Substitutions in a nanobody designed against ribosomal protein uL24

The target is large ribosomal subunit protein uL24 from the Bacteroidota/Chlorobiota group: MKLKIKKNDTVVVIAGNDKGKTGRVLEVIPDKMRILVEGINIRVKATRPNPNNQQGGLVHKEMPVHYSNVMLMDADKNPSRVGIRLSNKLDSKGKAIKVRYTKSNDKEI

The starting nanobody, numbered sequentially along its chain, is: QVQLQESGGGLVQAGGSLRLSCAAAGRTSGLYAMGWFRQAPGKEREFVGTMVLINGGTYYADSVKGRFIISRDNAKNTVYLQMNSLKPEDTAVYYCAALERLGSYTDYKQYWGQGTQVTVSS

Structure prediction before any mutation:
Amino acid sequence: MKLKIKKNDTVVVIAGNDKGKTGRVLEVIPDKMRILVEGINIRVKATRPNPNNQQGGLVHKEMPVHYSNVMLMDADKNPSRVGIRLSNKLDSKGKAIKVRYTKSNDKEI
Amino acid sequence: QVQLQESGGGLVQAGGSLRLSCAAAGRTSGLYAMGWFRQAPGKEREFVGTMVLINGGTYYADSVKGRFIISRDNAKNTVYLQMNSLKPEDTAVYYCAALERLGSYTDYKQYWGQGTQVTVSS
Repeated sequence: MKLKIKKNDTVVVIAGNDKGKTGRVLEVIPDKMRILVEGINIRVKATRPNPNNQQGGLVHKEMPVHYSNVMLMDADKNPSRVGIRLSNKLDSKGKAIKVRYTKSNDKEI
Repeated sequence: QVQLQESGGGLVQAGGSLRLSCAAAGRTSGLYAMGWFRQAPGKEREFVGTMVLINGGTYYADSVKGRFIISRDNAKNTVYLQMNSLKPEDTAVYYCAALERLGSYTDYKQYWGQGTQVTVSS
């Protein structure tokens, strides 16, 4: 499956414990079909004191979520599927640059 | 540069309820999460629960899930811990903690309150 979601996209969780929550994509892990989404699927650990964290403490870490559990948010804040189409811009070889668009409102991302 | 002040601790009978507050002051605009840890005598500090401030998501330790509820005021500078169905084993000093996310999502600064005592009698 090819991932159409990129770093910095806004997504909504559509399944699981975080359903309905939104967040910005921090990282895409294509070989595992997973993404990190800010504020989603948080694992919180108490850590022992160490030189970088003298008090120990509160570590929030977004754990990966599967691509199928999210949808991209369009500009009108609705969940959307993502399409690919050719733009009117050319790359250095003269080929049309592919762009993503939200199918819900037909707007380029 | 963030100061945290807990309040609301005290003595309560088992089965009772108590609400803790944590007010954040100072440069709070970068705060990512606020939450609660507790430390019983002779034990290590343990996680209780947290709220991610950007989306209001809450996460709890298994030992308190269903009994404790984290909420916040509209200004998002104060978080609360509503503790219900309290047990003697909930007796501890409760610390508010805040996590400031610096430039990248992997850089954090942590802040701690001074703690408030909660004692649950049998």

Every structure here, and every gain, loss or tie, is a computed estimate rather than a measurement.

1. In the starting design, our initial reference, the binder's CDR2 residue Ile54 rests against target Glu38. Does changing isoleucine 54 to phenylalanine hurt predicted binding? Result: No, it helps, and this variant becomes the reference. Phe54 covers both Glu38 and Gly39, while binder Val52 and Tyr59 make further contacts with that part of the target. A flat ring probably suits the backbone that a glycine leaves exposed.

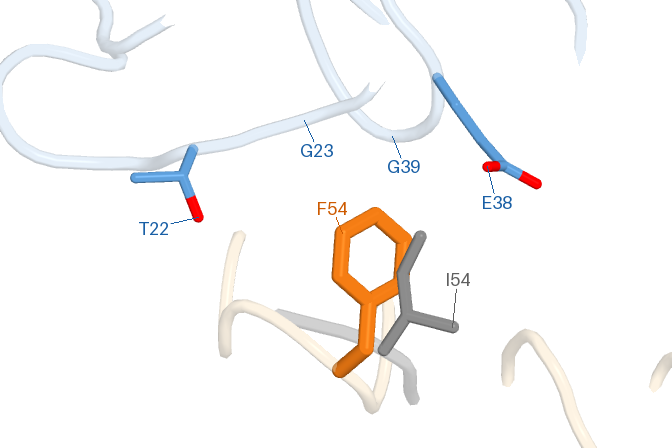
Isoleucine 54 to phenylalanine beside target Glu38 and Gly39, with the old side chain gray, the new one orange and target residues blue. Here and below, any dashes link polar atoms that lie close in one sampled model; a bond that most other predictions lack is treated as absent in the text.

2. Binder Gly57, in CDR2, only grazes target Lys21. Is the glycine 57 to leucine version expected to bind better than the reference? Result: No, it is predicted to be a poorer binder. Leu57 reaches target Asp18 and Lys21, but binder Tyr59 loses its hydrogen bond to Asp18 and its packing there and on Asn41. The added bulk seems to disturb a more useful neighbor.

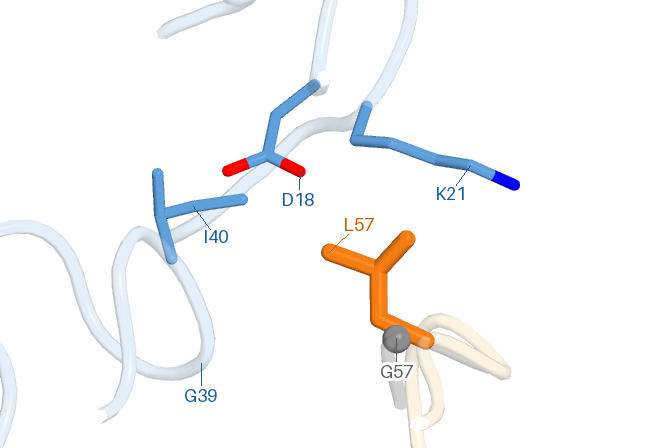
Glycine 57 to leucine, with target Asp18, Lys21, Gly39 and Ile40.

3. The reference's Phe54 lies across target Glu38 and Gly39. Would phenylalanine 54 to asparagine tighten or loosen the modelled grip? Result: Loosen it. Asn54 hardly reaches Glu38, and binder Tyr59 no longer packs against target Asn41. A short polar side chain presumably cannot cover the surface that the ring does.

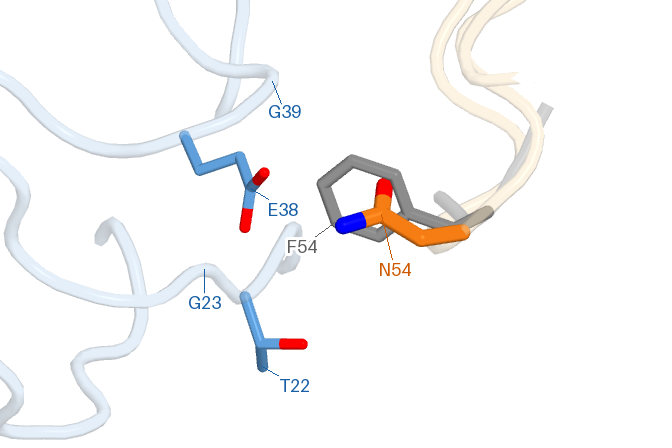
Phenylalanine 54 to asparagine, near target Glu38 and Gly39.

4. Binder Asn55, in CDR2, leans on target Lys21 and hydrogen-bonds to the backbone of Gly39. Does asparagine 55 to threonine compromise binding? Result: Yes, predicted binding is severely compromised. The variant cannot be placed reliably on the target, so its contacts are unknown. Threonine is shorter and branches close to the backbone, and its hydroxyl may be unable to stand in for the amide.

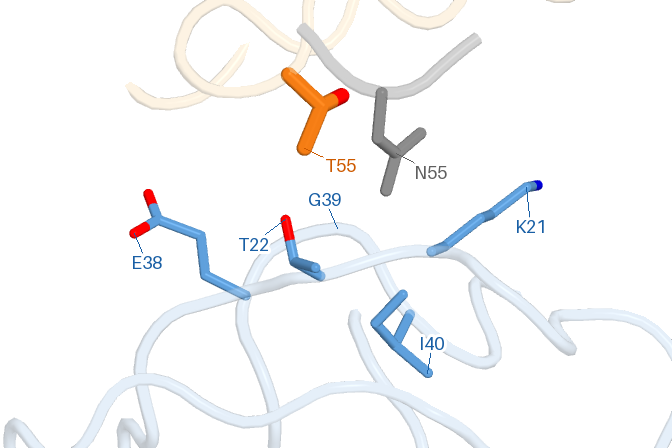
Asparagine 55 to threonine, with target Lys21, Gly39 and Ile40.

5. Target Glu38, which binder Phe54 covers along with Gly39, carries a negative charge. Does phenylalanine 54 to arginine make the binder stick better? Result: No, it makes predicted binding worse. Arg54 forms a salt bridge with Glu38 and touches Gly23, but it leaves Gly39, and binder Tyr59 loses its hold on target Asn41. An exposed charge pair competes with water, which may be why it is worth less here than the ring's packing.

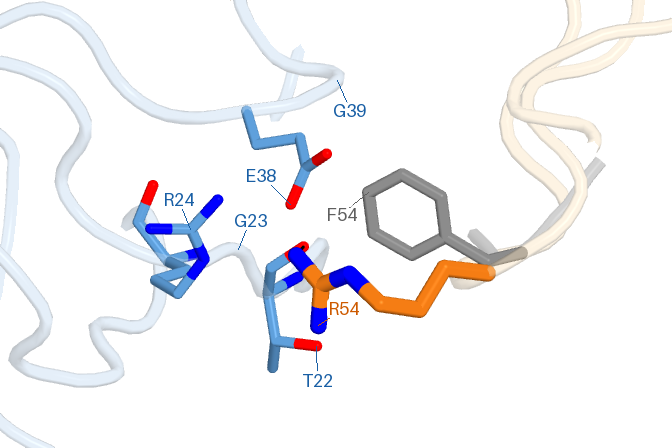
Phenylalanine 54 to arginine, with target Gly23, Glu38 and Gly39.

6. Binder Tyr59, at the end of CDR2, packs against target Asp18, Asn41 and Ile42 and hydrogen-bonds to Asp18 and the backbones of Gly39 and Asn41. Is the tyrosine 59 to phenylalanine variant a stronger binder than the reference? Result: No, it is predicted to be weaker. The ring stays on Asn41 and Ile42, but the hydrogen bonds disappear. Since the substitution removes only the hydroxyl, that group probably helps fasten the residue to this polar site.

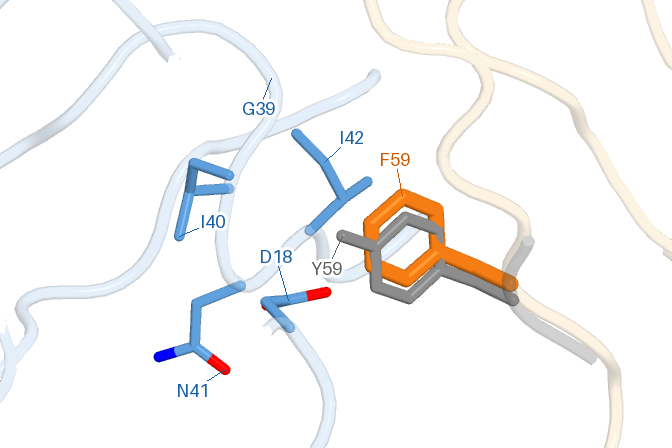
Tyrosine 59 to phenylalanine, among target Asp18, Gly39, Asn41 and Ile42.

7. The reference still has Gly57, in faint contact with target Lys21. Does glycine 57 to proline hurt binding? Result: Yes, it hurts predicted binding badly, and no dependable arrangement of the complex emerges. Proline restricts the backbone and lacks an amide hydrogen, so it may distort the loop that presents binder Phe54, Asn55 and Tyr59.

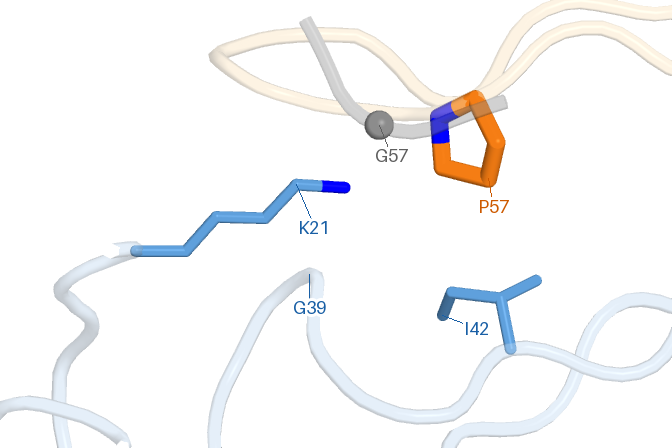
Glycine 57 to proline, with target Lys21, Gly39 and Ile42.

8. Binder Asn55 touches target Lys21 and bonds to the Gly39 backbone. Is the asparagine 55 to leucine version a better binder than the reference? Result: No, it is predicted to be far poorer, and the model cannot settle on where it sits. Leucine resembles asparagine in shape, but its side chain cannot hydrogen-bond. Together with round 4, this suggests that a properly placed polar group is needed.

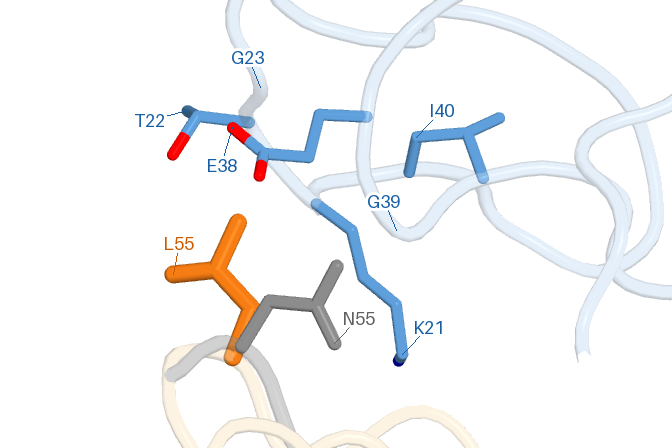
Asparagine 55 to leucine near target Lys21 and Gly39, with the variant laid onto the earlier design's pose.

9. Glutamine has the same amide that binder Asn55 presents to target Gly39, on a longer arm. Would asparagine 55 to glutamine tighten or loosen the predicted grip? Result: Loosen it, though less than threonine or leucine does. Gln55 keeps the bond to the Gly39 backbone but gives up Lys21, and binder Tyr59 loses packing on target Asp18 and its contacts with Asn41. The amide apparently preserves the pose, while the extra length shifts the loop.

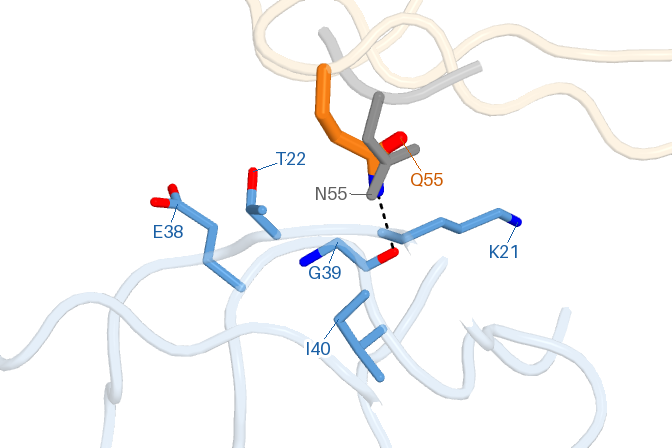
Asparagine 55 to glutamine, with target Lys21, Gly39 and Ile40.

10. Binder Gly57 has no side chain and just brushes target Lys21. Does glycine 57 to tyrosine compromise binding? Result: Yes, binding is compromised in the prediction. Tyr57 packs against target Lys21 and Ile40 and bonds to the Thr22 backbone. However, binder Asn55 loses its bond to Gly39, and Tyr59 comes away from Asp18. With leucine, proline and tyrosine all faring worse, glycine's small size or backbone freedom probably lets its neighbors seat properly.

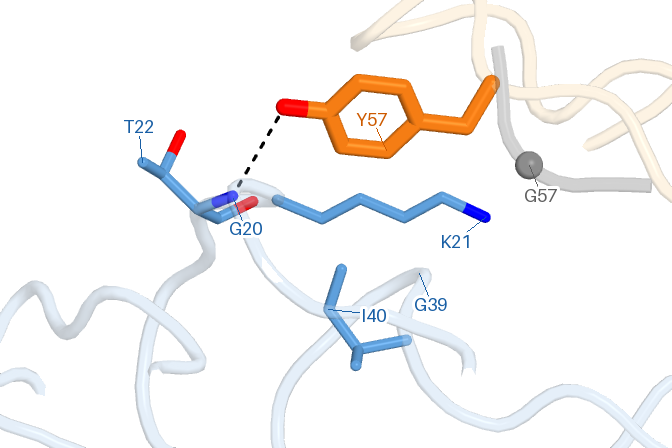
Glycine 57 to tyrosine, with target Lys21, Thr22, Gly39 and Ile40.

11. In CDR3, binder Leu99 sits against target His60. Does leucine 99 to phenylalanine make the binder stick better? Result: Yes, it improves predicted binding, and the variant becomes the reference, keeping Phe54. Phe99 contacts both Leu58 and His60, and binder Thr50 now meets target Val44. The larger ring likely fills the space beside these strand residues and buries more nonpolar surface.

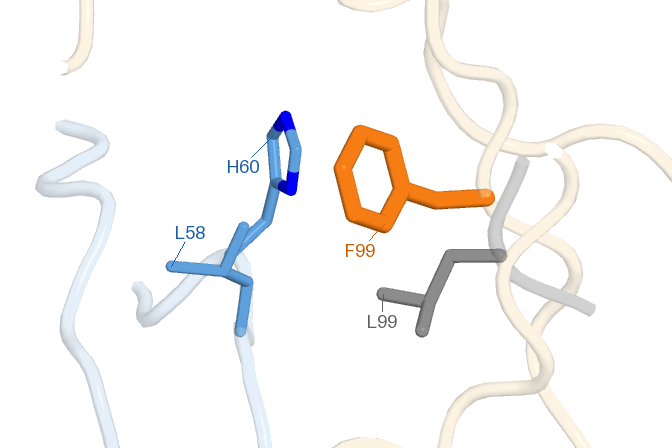
Leucine 99 to phenylalanine, beside target Leu58 and His60.

12. Binder Tyr108, also in CDR3, packs against target Val59 and His60 and hydrogen-bonds to the His60 backbone. Is the tyrosine 108 to serine variant a stronger binder than the reference? Result: Yes, it is predicted to be stronger, so Ser108 joins Phe54 and Phe99 in the reference. Ser108 only skims target Asn53, so its own contacts do not explain the gain. In this model binder Asp107 occupies the site on Val59 and His60, so removing the ring may let the loop settle differently.

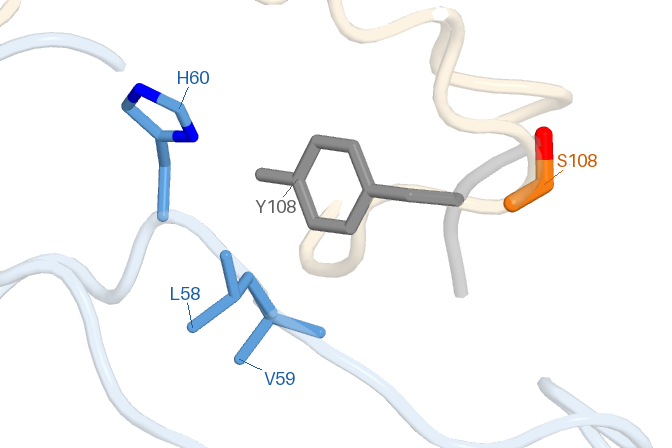
Tyrosine 108 to serine, with target Leu58, Val59 and His60.

13. Binder Asp107 lies against target Val59 and His60 and hydrogen-bonds to the backbone and side chain of His60. Does aspartate 107 to serine hurt binding? Result: No, predicted binding is essentially unchanged, and the reference keeps Asp107. Ser107 rests on target Asn53 instead, while binder Ser108 gains a bond to the Leu58 backbone. This stretch of CDR3 seems able to trade one set of contacts for another.

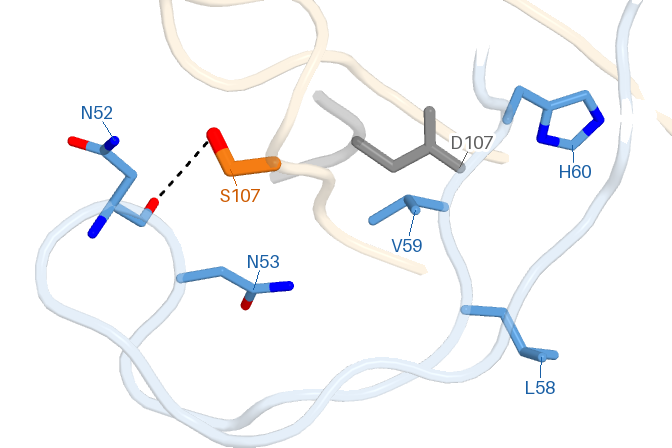
Aspartate 107 to serine, with target Asn53, Leu58, Val59 and His60.

14. Binder Ser108 has only a glancing contact with target Asn53. Is the serine 108 to threonine version a better binder than the reference? Result: No, they are on par in the prediction, and Ser108 stays. Thr108 merely grazes target Asn52. Both small residues sit at the fringe of the interface, where an extra methyl group probably matters little.

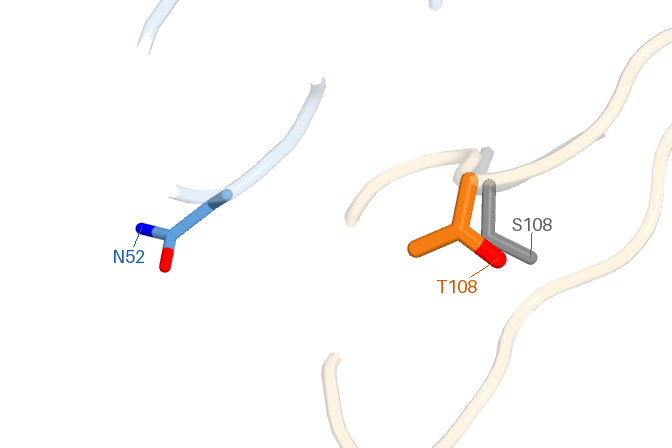
Serine 108 to threonine, near target Asn52.

15. In CDR1, binder Tyr32 packs against target His60 and hydrogen-bonds to Glu62 and the Gly39 backbone. Would tyrosine 32 to glutamate tighten or loosen the modelled grip? Result: Loosen it greatly, leaving no trustworthy model of the complex. Glutamate removes the ring and the hydrogen-bond donor, and it would put a negative charge near target Glu38 and Glu62. Any of these could contribute.

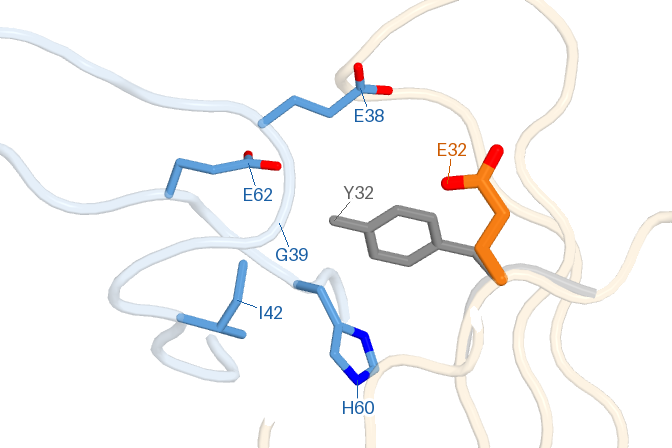
Tyrosine 32 to glutamate near target Glu38, Gly39, His60 and Glu62, with the variant laid onto the earlier design's pose.

16. Binder Tyr105, in CDR3, rests on target Leu26. Does tyrosine 105 to asparagine compromise binding? Result: No, predicted binding is intact but no better, so Tyr105 stays. Asn105 leaves Leu26 and only brushes target Val59. The ring's contact with Leu26 evidently adds little.

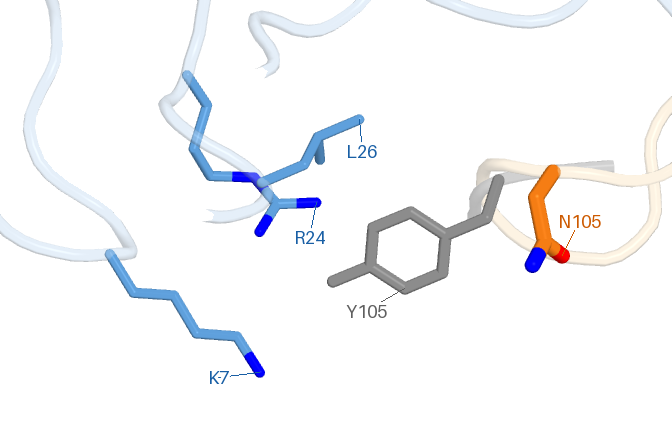
Tyrosine 105 to asparagine, with target Arg24 and Leu26.

17. Binder Tyr32 links target Gly39, His60 and Glu62. Does tyrosine 32 to leucine make the binder stick better? Result: No, it makes predicted binding much worse. Leu32 scarcely reaches Glu38 and Glu62, binder Tyr59 loses its contacts with target Asn41, and binder Thr50 leaves Val44. Because an uncharged replacement also costs so much, repulsion alone is unlikely to explain round 15. The site appears to need tyrosine's reach, ring and hydroxyl, though these substitutions do not separate their roles.

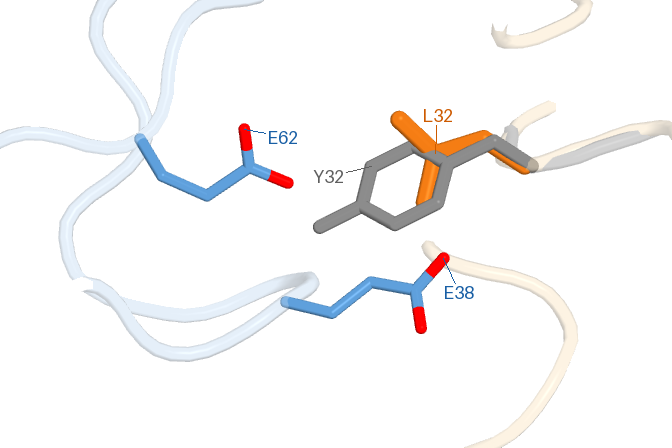
Tyrosine 32 to leucine near target Glu38 and Glu62, with the old binder laid onto the new pose.

The best design overall is the reference from round 12, which carries isoleucine 54 to phenylalanine, leucine 99 to phenylalanine and tyrosine 108 to serine. It is predicted to bind far better than the starting design, with moderate confidence in its modelled interface.

Its sequence is: QVQLQESGGGLVQAGGSLRLSCAAAGRTSGLYAMGWFRQAPGKEREFVGTMVLFNGGTYYADSVKGRFIISRDNAKNTVYLQMNSLKPEDTAVYYCAAFERLGSYTDSKQYWGQGTQVTVSS

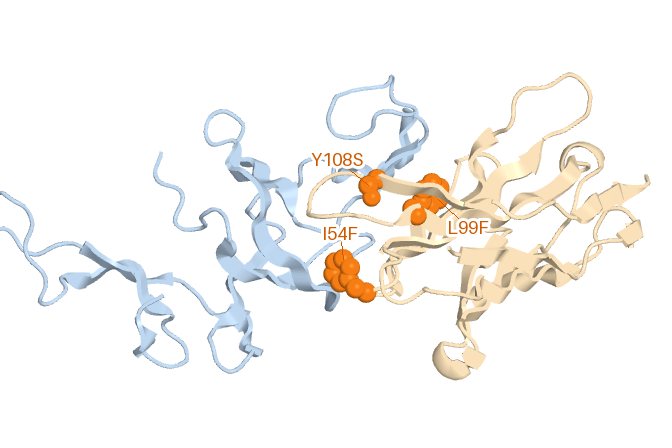
The final complex, with the target pale blue, the binder pale orange and the side chains that differ from the start as orange spheres.

What does this target want from a binder? The predictions favor one that holds both the loop around target Gly39 and the strand running from Leu58 to Glu62. Binder Tyr32 bridges the two, while Asn55 and Tyr59 supply well-placed hydrogen bonds to the Gly39 backbone, with Tyr59 also engaging Asp18 and Asn41. Phenylalanine is the best residue tried at binder position 54, over target Glu38 and Gly39, and at 99, against Leu58 and His60. Position 108 does better with a small hydroxyl-bearing residue than with tyrosine, and positions 105 and 107 each tolerate a smaller polar replacement.

The predictions argue against replacing binder Tyr32 or Asn55, removing the Tyr59 hydroxyl, putting asparagine or arginine at 54, or adding bulk or rigidity at Gly57. In these CDR2 substitutions, new contacts do not make up for unseating the existing hydrogen bonds.